Reading substitutions in an antibody Fv against a DUF2314 domain protein from Variovorax paradoxus

The target is a DUF2314 domain-containing protein from the bacterium Variovorax paradoxus, and the sequence here may be only one domain of it. DUF marks a domain family of unknown function. The binder is an antibody Fv, a VH paired with a VL. What follows is computation all the way down: the structures are models, and every binding effect is a prediction, not a measurement.

Target sequence: MHFELDDGEALHEEAPETFYIPPREQRANLQPGQLAKLVFRIEHDETVDVERMWVIVEEVTATGYVGSLNSQPVSTDELQIGALVPFGPEHIIQIYDDE

Starting Fv, VH then VL: VH: QVQLQQSGPGLVKPSQTLSLTCAISGDSVNSEYTSWNWIRQSPSRGLEWLGRIYYSGKWYNDYALSVKSRITINPDTSKNQFSLQLNSVTPEDTAVYYCARRHLLETGTTMIWGQGTLVTVSS VL: DIQMTQSPSSLSASVGDRVTITCRASQTIGYALAWYQQKPGKAPKLLIYAAINLESGVPSRFSGSGSGTDFTLTISSLQPEDFATYYCQQQIRSRTFGQGTKVEIK

Predicted complex (target, then binder):
Amino acid sequence: MHFELDDGEALHEEAPETFYIPPREQRANLQPGQLAKLVFRIEHDETVDVERMWVIVEEVTATGYVGSLNSQPVSTDELQIGALVPFGPEHIIQIYDDE
Amino acid sequence: QVQLQQSGPGLVKPSQTLSLTCAISGDSVNSEYTSWNWIRQSPSRGLEWLGRIYYSGKWYNDYALSVKSRITINPDTSKNQFSLQLNSVTPEDTAVYYCARRHLLETGTTMIWGQGTLVTVSS
Amino acid sequence: DIQMTQSPSSLSASVGDRVTITCRASQTIGYALAWYQQKPGKAPKLLIYAAINLESGVPSRFSGSGSGTDFTLTISSLQPEDFATYYCQQQIRSRTFGQGTKVEIK
């Protein structure tokens, strides 16, 4: 299973008027139980697929977060719901707002 | 092999503080990807997760909303243990209290439980 | 807090029966749900994590399904050792448990 996370801050810097991300203060201060959307780059033998998927924050860590996958990938069976995903504030493109 | 051994008084008077300790062998309280939990169980309220602590460069805590104003969980790295303090107890806090280890990154998030301690809150 | 409601509170079944136990969350929790088995005098044992994944060492007759607010634990062919109380637990905020379902063998 081969995937990487795209840097959402870099994506915003490349297209600041069309690709928005939450403020850094919000992205750096998630609590366990919150949902964050990440950009998964999934490598196959001959192709690379990009999927925007939700993770639930399991723990806050010194370098960011560990989350669990909460979206079903469409491009692979090798990455499952519940898979643990280390990530940082730079990877977050959206925070779920549950009112 | 990781084992958890609980200790603390089984009888606490109303309005006092409930205090329990969980001693760890076979692991360190500041191990990465490992959280240290308190859970209680009573006939009237069932199972209740109370909170956890874990170390990742510094100590973090996460407490259940229902007890957040009254609970403190602390590590003691020198004794390799962690504790529960629950303030201002009432008879509704009577329960069997468990400490538990959860490993975040192990397949199936393996849980290891202490033996349980019955704490009765009564005059 | 998120309330977890299990149904039924208890049931009786024969060896070989298919048993289903349901759990409903008061708000959506995605797949953040665990199922536990507890026998008298013992701590709970994890069966299912992330709503649908079987914990290592758990017999394949156990399965979990659902997402969002409605979840089911299924025992495809009940065995004598499955006499126990079963609990669901949401794992987002406050990690609340359902009230339990007692399974009794006829």
């Amino acid at each position: 299973m081969h995937f990487e996370l795209d840097d959402g801050e870099a994506l915003h810097e490349e297209a600041p008027e069309t690709f928005y991300i939450p403020p850094r203060e919000q992205r750096a201060n998630l609590q366990p139980g919150q949902l964050a959307k990440l950009v998964f780059r999934i490598e196959h033998d001959e192709t690379v697929d990009v999927e925007r998927m939700w993770v639930i924050v399991e723990e806050v860590t010194a370098t960011g977060y560990v989350g669990s996958l909460n979206s079903q990938p469409v491009s692979t069976d090798e990455l499952q719901i519940g898979a643990l995903v280390p990530f940082g504030p730079e990877h977050i493109i959206q925070i779920y707002d549950d009112e | 092999q990781v084992q958890l051994q609980q200790s603390g008084p089984g009888l606490v008077k109303p309005s006092q503080t409930l205090s329990l300790t969980c001693a760890i062998s076979g692991d360190s309280v500041n191990s990465e990807y490992t959280s240290w939990n308190w859970i209680r169980q009573s006939p009237s309220r069932g199972l209740e997760w109370l909170g956890r602590i874990y170390y990742s460069g510094k100590w973090y805590n996460d407490y259940a909303l229902s007890v957040k104003s009254r609970i403190t969980i602390n590590p003691d790295t020198s004794k390799n243990q962690f504790s529960l303090q629950l303030n201002s107890v009432t008879p509704e806090d009577t329960a069997v209290y468990y400490c538990a280890r959860r490993h975040l990154l192990e397949t199936g998030t393996t849980m290891i439980w202490g033996q349980g301690t019955l704490v009765t809150v009564s005059s | 807090d998120i309330q977890m409601t299990q149904s039924p509170s208890s049931l009786s079944a024969s060896v070989g029966d298919r048993v289903t136990i349901t759990c409903r969350a008061s708000q959506t929790i995605g797949y953040a749900l665990a199922w536990y088995q507890q026998k008298p005098g013992k701590a709970p044992k994890l069966l299912i994590y992330a709503a649908i994944n079987l914990e290592s060492g758990v017999p394949s007759r156990f399965s979990g399904s659902g997402s969002g607010t409605d979840f089911t634990l299924t025992i495809s062919s009940l065995q004598p050792e499955d006499f126990a109380t079963y609990y669901c637990q949401q794992q987002i905020r406050s990690r609340t448990f359902g009230q339990g379902t007692k399974v009794e063998i006829k």

Residues are counted straight along each chain, so the numbers are not Kabat or IMGT positions. The site on the target combines strand residues (Phe3, Gly33, Leu35, Ile56, Glu58, Glu59, Val60, Val66, Gly67, Ser68, Gly82, Ala83, Leu84, Pro86) with loop residues (Met1, Pro32, Thr61, Ala62, Asn70, Gln72, Gln80, Ile81, Tyr96). It is largely greasy, with an acidic patch at Glu58 and Glu59. In the starting model, VH covers the acidic patch and the stretch from Val60 to Ala62, and it reaches Leu84 through CDR-H3. VL sits over Asn70, Ile81 and Gly33. Each round below is compared with the parent sequence, meaning the best design so far.

Round 1 is Y60F in CDR-H2 of VH. Tyr60 rests its ring against the target's Val60. The substitution ranks about level with the parent sequence in the prediction, so the parent stays as it is. Phe60 still covers target Val60 and also reaches Thr61, while VL Ile92 picks up a contact with Ile56. The likely reading is that the ring does most of the work here and the hydroxyl adds little.

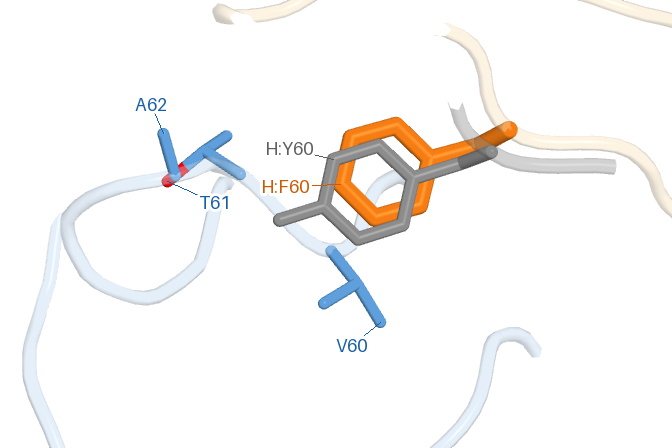
VH Y60F with target residues Val60, Thr61 and Ala62; the old side chain is gray, the new one orange and the target blue. In every panel, a dashed line is a polar contact in that particular model; only those that persist from model to model count as bonds in the text.

Round 2 pairs M111I in CDR-H3 of VH with G30D in CDR-L1 of VL. Met111 has no lasting contact with the target, and Gly30 only grazes Asn70. Computed binding goes down by a large margin, and the parent sequence is kept. The model no longer settles on a pose it can trust, so there are no new contacts to interpret. An acidic side chain near Leu35 and Ile56 could plausibly be unwelcome, but the two substitutions came together and neither can be blamed alone.

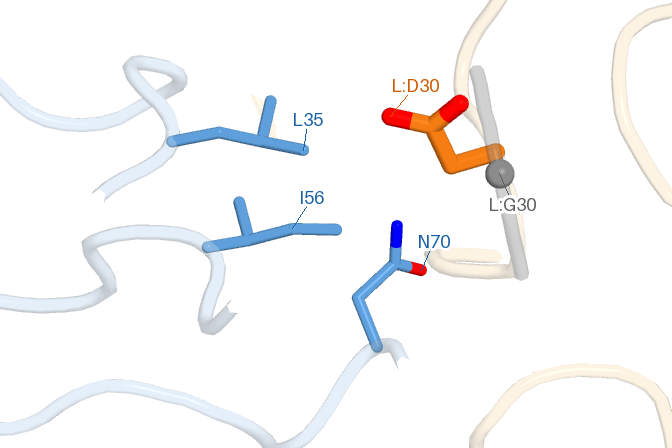
VL G30D with target residues Leu35, Ile56 and Asn70.

Round 3 returns to the same VL position with G30F. In the parent sequence, Gly30 has no side chain to offer and just grazes Asn70. The variant comes out far ahead in the prediction and becomes the new parent sequence. Phe30 now lies against Leu35 and Tyr96 of the target, and over on VH, Tyr33 gains a contact with Leu84. A large aromatic side chain probably suits this spot because it covers greasy surface that glycine leaves bare.

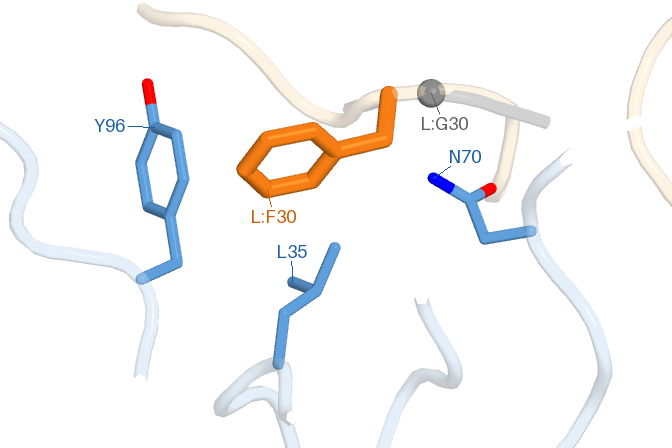
VL G30F with target residues Leu35, Asn70 and Tyr96.

Round 4 is Y31Q, next door in CDR-L1 of VL. Tyr31 has two roles: its backbone hydrogen-bonds to Asn70, and its side chain covers Asn70 and Ile81. The substitution is expected to be a weaker binder, so Tyr31 stays. Gln31 keeps the backbone hydrogen bond and the contact with Ile81 but no longer covers Asn70. Swapping an aromatic ring for a smaller polar chain likely costs contact area.

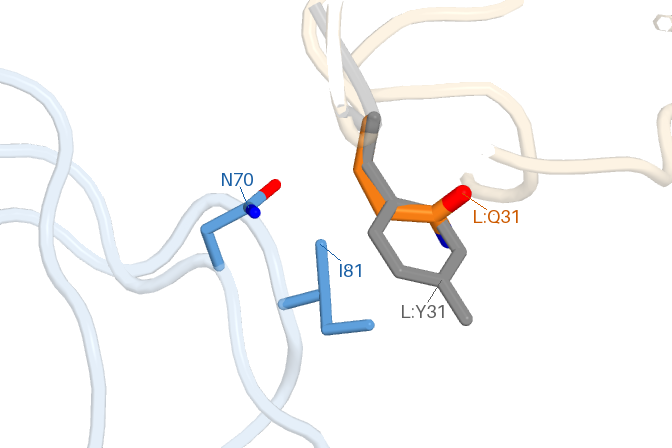
VL Y31Q with target residues Asn70 and Ile81.

Round 5 combines E106I in CDR-H3 of VH with R95Y in CDR-L3 of VL. Neither Glu106 nor Arg95 holds a steady contact with the target. The pair scores above the parent sequence and is carried forward. Ile106 lightly meets Phe3, Leu79, Ala83 and Leu84, and Tyr95 lightly meets Glu58. More changes around them: VH Tyr33 reaches Pro86, VH Leu105 forms a backbone-to-backbone hydrogen bond with Leu84, and the side chain of VH Thr109 hydrogen-bonds to the backbone of Gly82, while VH Leu104 lets go of Glu59. Trading a charge for a greasy side chain beside Phe3 and Leu84 is sensible chemistry, but this round can't say which substitution matters.

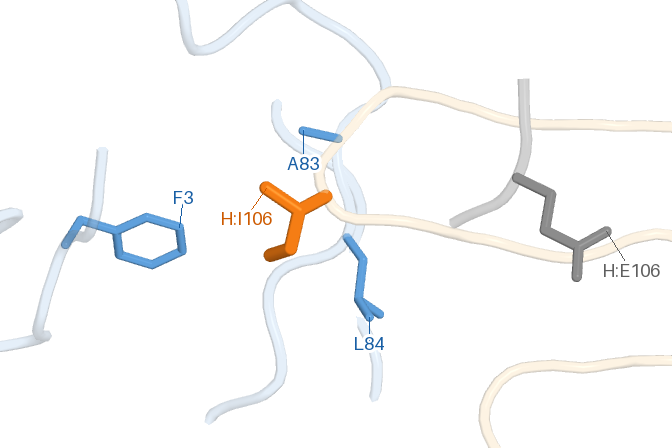
VH E106I with target residues Phe3, Ala83 and Leu84, the old binder laid onto the new pose.

Round 6 pairs L104D in CDR-H3 of VH with Y31V in CDR-L1 of VL. Leu104 sits against Glu58, Ser68 and Leu84; Tyr31 has the Asn70 and Ile81 contacts described above. This double variant ranks far worse, and the parent sequence is unchanged. Once again the model finds no dependable pose. Asp104 would put a negative charge close to the target's Glu58, and like charges repel, which may be part of the trouble, though Y31V is there too.

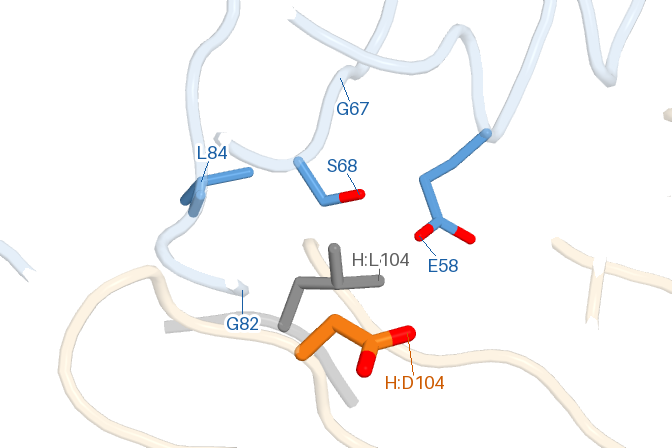
VH L104D with target residues Glu58, Gly67, Ser68, Gly82 and Leu84, the variant laid onto the earlier design's pose.

Round 7 tests Y31V again, this time with G108N in CDR-H3 of VH. Gly108 lightly meets Gly82 and Ala83, and Tyr31 still bonds to Asn70 through its backbone while covering Asn70 and Ile81. The computed drop is large, and neither substitution is kept. Val31 actually retains every contact listed for Tyr31. The losses are on VH: Asn108 has no steady contact, Tyr33 leaves Pro86, and the hydrogen bonds from Leu105 to Leu84 and from Thr109 to Gly82 disappear, with only a Leu104 contact to Glu59 gained. That pattern hints that a side chain at position 108 disturbs the loop, but the pairing prevents a firm verdict.

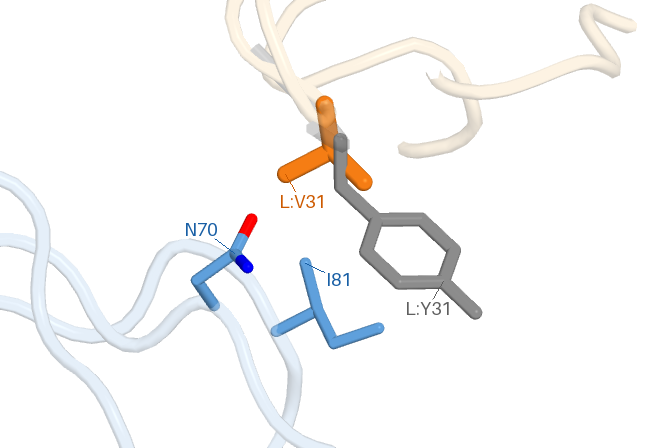
VL Y31V with target residues Asn70 and Ile81.

Round 8 is F30Q in VL. Phe30 lies against Leu35 and Tyr96. The substitution falls far behind in the prediction, so Phe30 stays. Gln30 still touches Leu35, and it gains both contact and a hydrogen bond with Asn70, but it loses Tyr96. VL Tyr31 also stops covering Asn70, and the VH Thr109 hydrogen bond to Gly82 goes. A new hydrogen bond apparently doesn't repay the loss of a greasy aromatic ring here.

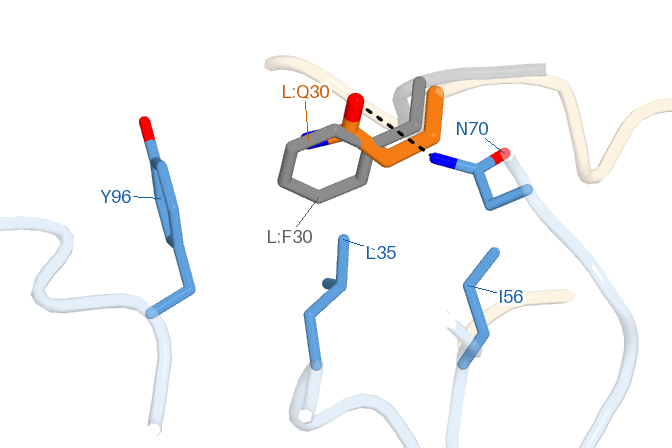
VL F30Q with target residues Leu35, Ile56, Asn70 and Tyr96.

Round 9 is R52S in CDR-H2 of VH. The side chain of Arg52 hydrogen-bonds to the backbone of Glu58. Computed binding goes down, and the parent sequence keeps its arginine. Ser52 makes no steady contact with the target. Serine is much shorter, so it probably can't reach what arginine reaches.

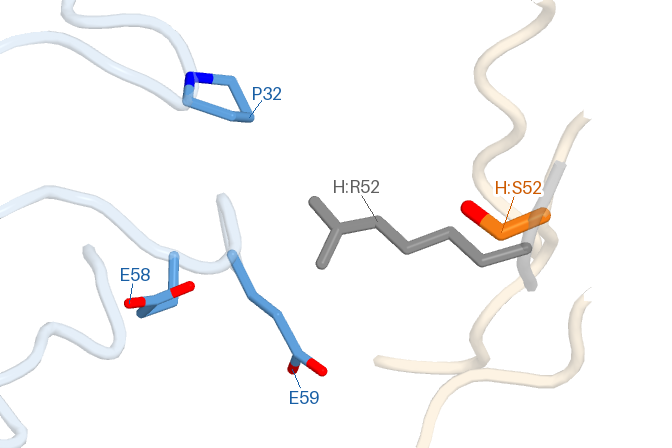
VH R52S with target residues Pro32, Glu58 and Glu59.

Round 10 joins S56G in CDR-H2 of VH with I92L in CDR-L3 of VL. Ser56 sits against Thr61. Ile92 covers Gly33 and Ile56 and shares a backbone-to-backbone hydrogen bond with Gly33. Together the two substitutions are expected to make a stronger binder, and they join the parent sequence. Gly56 now forms a backbone-to-backbone hydrogen bond with Ala62. Leu92 covers the same two residues but loses the bond to Gly33. Elsewhere on VH, the backbone of Thr34 hydrogen-bonds to Glu59 and Tyr54 reaches target Val60, while the Tyr60 side chain gives up a hydrogen bond to the backbone of Ala62. With gains and losses mixed, the contacts don't show which substitution helps.

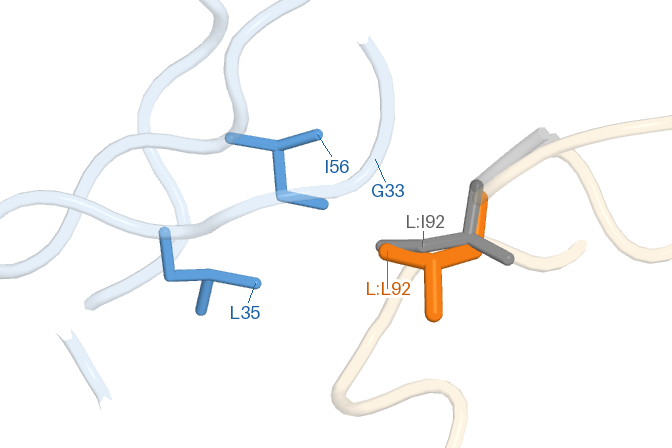
VL I92L with target residues Gly33, Leu35 and Ile56.

Round 11 is all on VL: Y49W in the framework and Y95F in CDR-L3. Tyr49 grazes Ile81, and Tyr95 grazes Glu58. The pair ranks roughly even with the parent sequence, which isn't replaced. Trp49 does find more to touch, namely Gln80 and Gly82, whereas Phe95 has no steady contact. The extra contact from the larger ring brings no visible predicted benefit, and the contacts don't explain why.

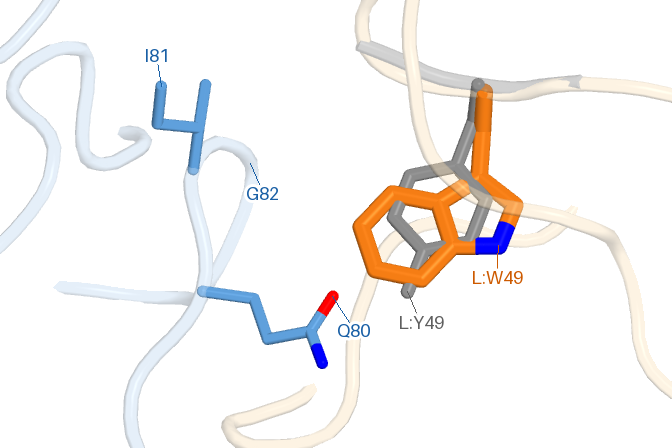
VL Y49W with target residues Gln80, Ile81 and Gly82.

Round 12 puts Y60K and I106T into VH. Tyr60 covers target Val60, and Ile106 by now sits against Leu84. The prediction shows no real difference, and the parent sequence stands. Lys60 only lightly meets Val60, and Thr106 only lightly meets Ala83. Both contacts thin out without a clear penalty, which suggests that neither carries much of the predicted binding, unless the two effects cancel.

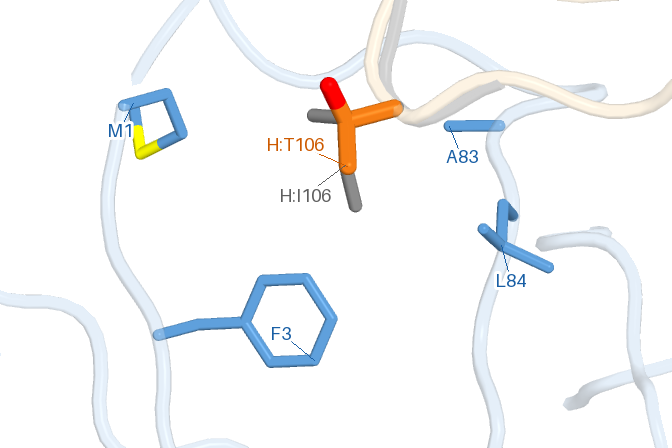
VH I106T with target residues Met1, Phe3, Ala83 and Leu84.

Round 13 combines L104I in VH with Y95T in VL. Leu104 covers Glu58, Ser68 and Leu84, and Tyr95 grazes Glu58. The variant scores below the parent sequence and is dropped. Ile104 holds on to Glu58 and Leu84 but not Ser68, and Thr95 has no steady contact. VH also loses the Thr34 bond to Glu59, the Tyr54 contact with target Val60 and the Thr109 bond to Gly82. Leucine and isoleucine are equally greasy but differently branched, so shape may matter at position 104; Y95T could share the cost.

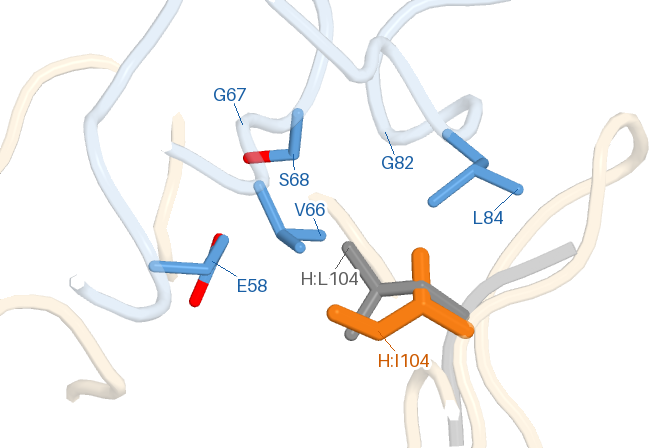
VH L104I with target residues Glu58, Val66, Gly67, Ser68, Gly82 and Leu84.

Round 14 introduces two acids, Y60E in VH and Y31D in VL. Tyr60 covers target Val60, while Tyr31 covers Asn70 and Ile81 and bonds to Asn70 through its backbone. The result is far worse in the prediction, and both tyrosines remain. No reliable pose comes out of the model. Added negative charge on a binder facing Glu58 and Glu59 is a plausible problem, but the effects of the two positions can't be separated.

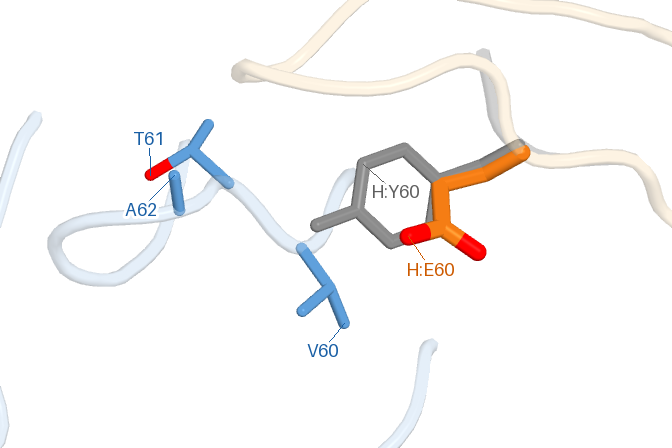
VH Y60E with target residues Val60, Thr61 and Ala62, the variant laid onto the earlier design's pose.

Round 15 is I106E in VH, which restores the starting residue at that position. Ile106 sits against Leu84. Predicted binding hardly moves, and the parent sequence keeps isoleucine. Glu106 lightly meets Met1, Ala83 and Leu84. The position probably lies loosely enough against the target to accept either a charged or a greasy side chain.

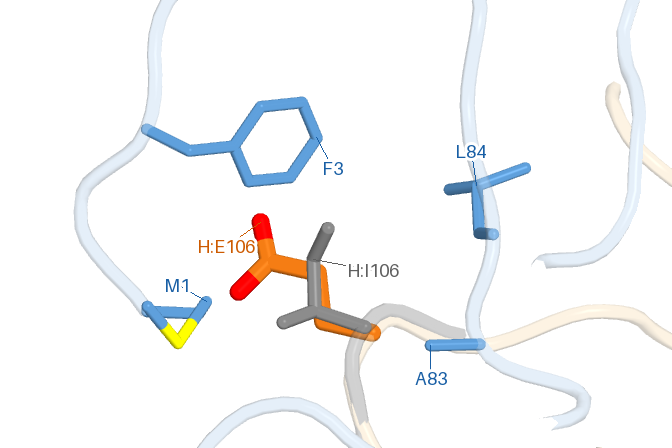
VH I106E with target residues Met1, Phe3, Ala83 and Leu84.

Round 16 is R102K in CDR-H3 of VH. Arg102 forms a salt bridge with Glu58. The variant comes out about equal in the prediction, so arginine remains. Lys102 makes the same salt bridge, which fits the idea that positive charge is what counts here.

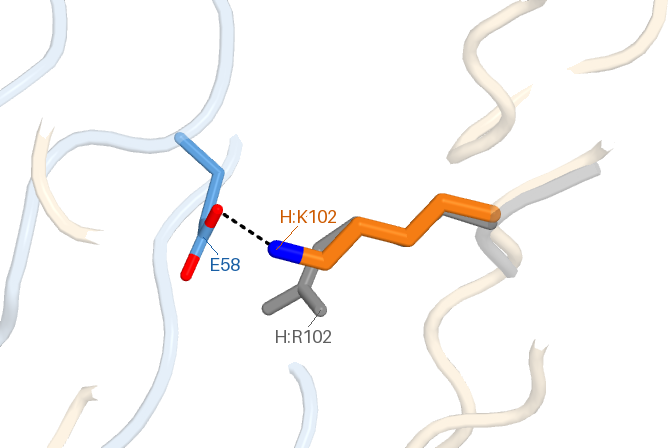
VH R102K with target residue Glu58.

Round 17 is F30I in VL. Phe30 lies against Leu35 and Tyr96. The substitution ranks worse, and the parent sequence is retained. Ile30 still covers Leu35 and adds Asn70, but it no longer meets Tyr96. Isoleucine is greasy yet smaller and not aromatic, so greasiness alone is probably not enough at this position.

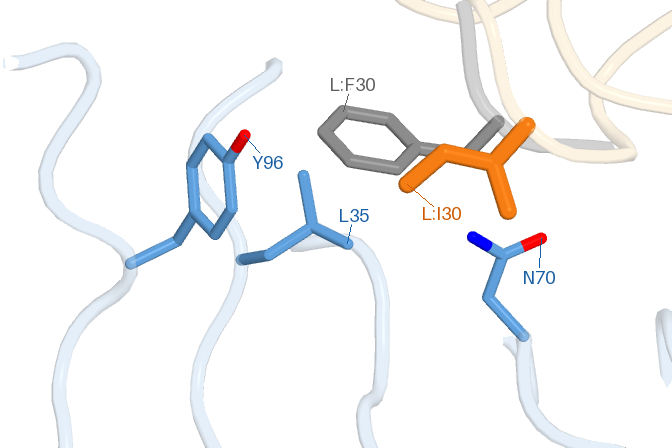
VL F30I with target residues Leu35, Asn70 and Tyr96.

That closes the series, and the overall best is the parent sequence set in round 10. It differs from the starting Fv by S56G and E106I in VH and by G30F, I92L and R95Y in VL, and it is predicted to bind far better than the start.

Final Fv, VH then VL: VH: QVQLQQSGPGLVKPSQTLSLTCAISGDSVNSEYTSWNWIRQSPSRGLEWLGRIYYGGKWYNDYALSVKSRITINPDTSKNQFSLQLNSVTPEDTAVYYCARRHLLITGTTMIWGQGTLVTVSS VL: DIQMTQSPSSLSASVGDRVTITCRASQTIFYALAWYQQKPGKAPKLLIYAAINLESGVPSRFSGSGSGTDFTLTISSLQPEDFATYYCQQQLRSYTFGQGTKVEIK

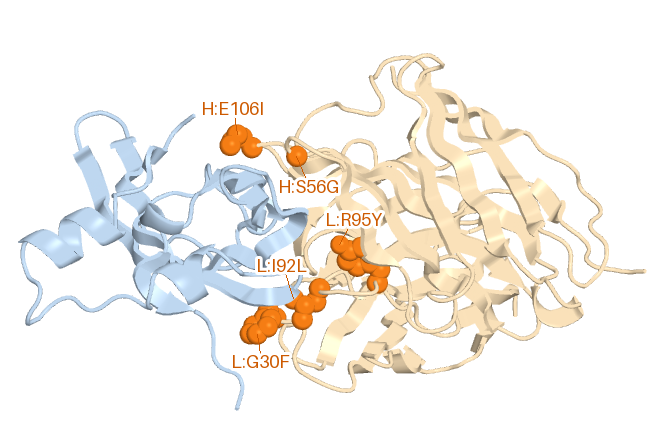
The whole final complex, with the target pale blue, the binder pale orange and the side chains that differ from the start shown as orange spheres.

So what does this target want from a binder? The clearest answer in the predictions is a large aromatic side chain at VL position 30, against Leu35 and Tyr96. Phenylalanine beats glycine, glutamine and isoleucine there, each tested on its own. At neighboring VL position 31, tyrosine is favored over glutamine; valine and aspartate appear only in poor pairs, so their own cost is uncertain.

On VH, the predictions favor a side chain at position 52 that can reach the backbone of Glu58, as arginine does and serine doesn't. Position 102 wants a positive charge for Glu58, and lysine serves as well as arginine. Position 104 appears to want leucine, over Glu58, Ser68 and Leu84, although both alternatives were tested alongside a VL change. Glycine at 108 looks worth keeping, with the same caveat.

Other positions are more forgiving. VH 60 accepts phenylalanine and, within a pair, lysine. VH 106 takes isoleucine or glutamate equally well in the final context, so the gain in round 5 may owe little to that residue. Glycine at VH 56 and leucine at VL 92 are favored as a pair, with the credit unassigned.

As for what to avoid, the predictions disfavor polar replacements at VL 30 and 31. They also advise caution with new acids facing Glu58, Glu59 or the greasy surface: the pairs carrying them at VL 30, at VH 104, and at VH 60 with VL 31 all fall far behind. VH 106 is the exception, so the warning depends on position. More contacts don't guarantee a better prediction either, as the tryptophan at VL 49 shows.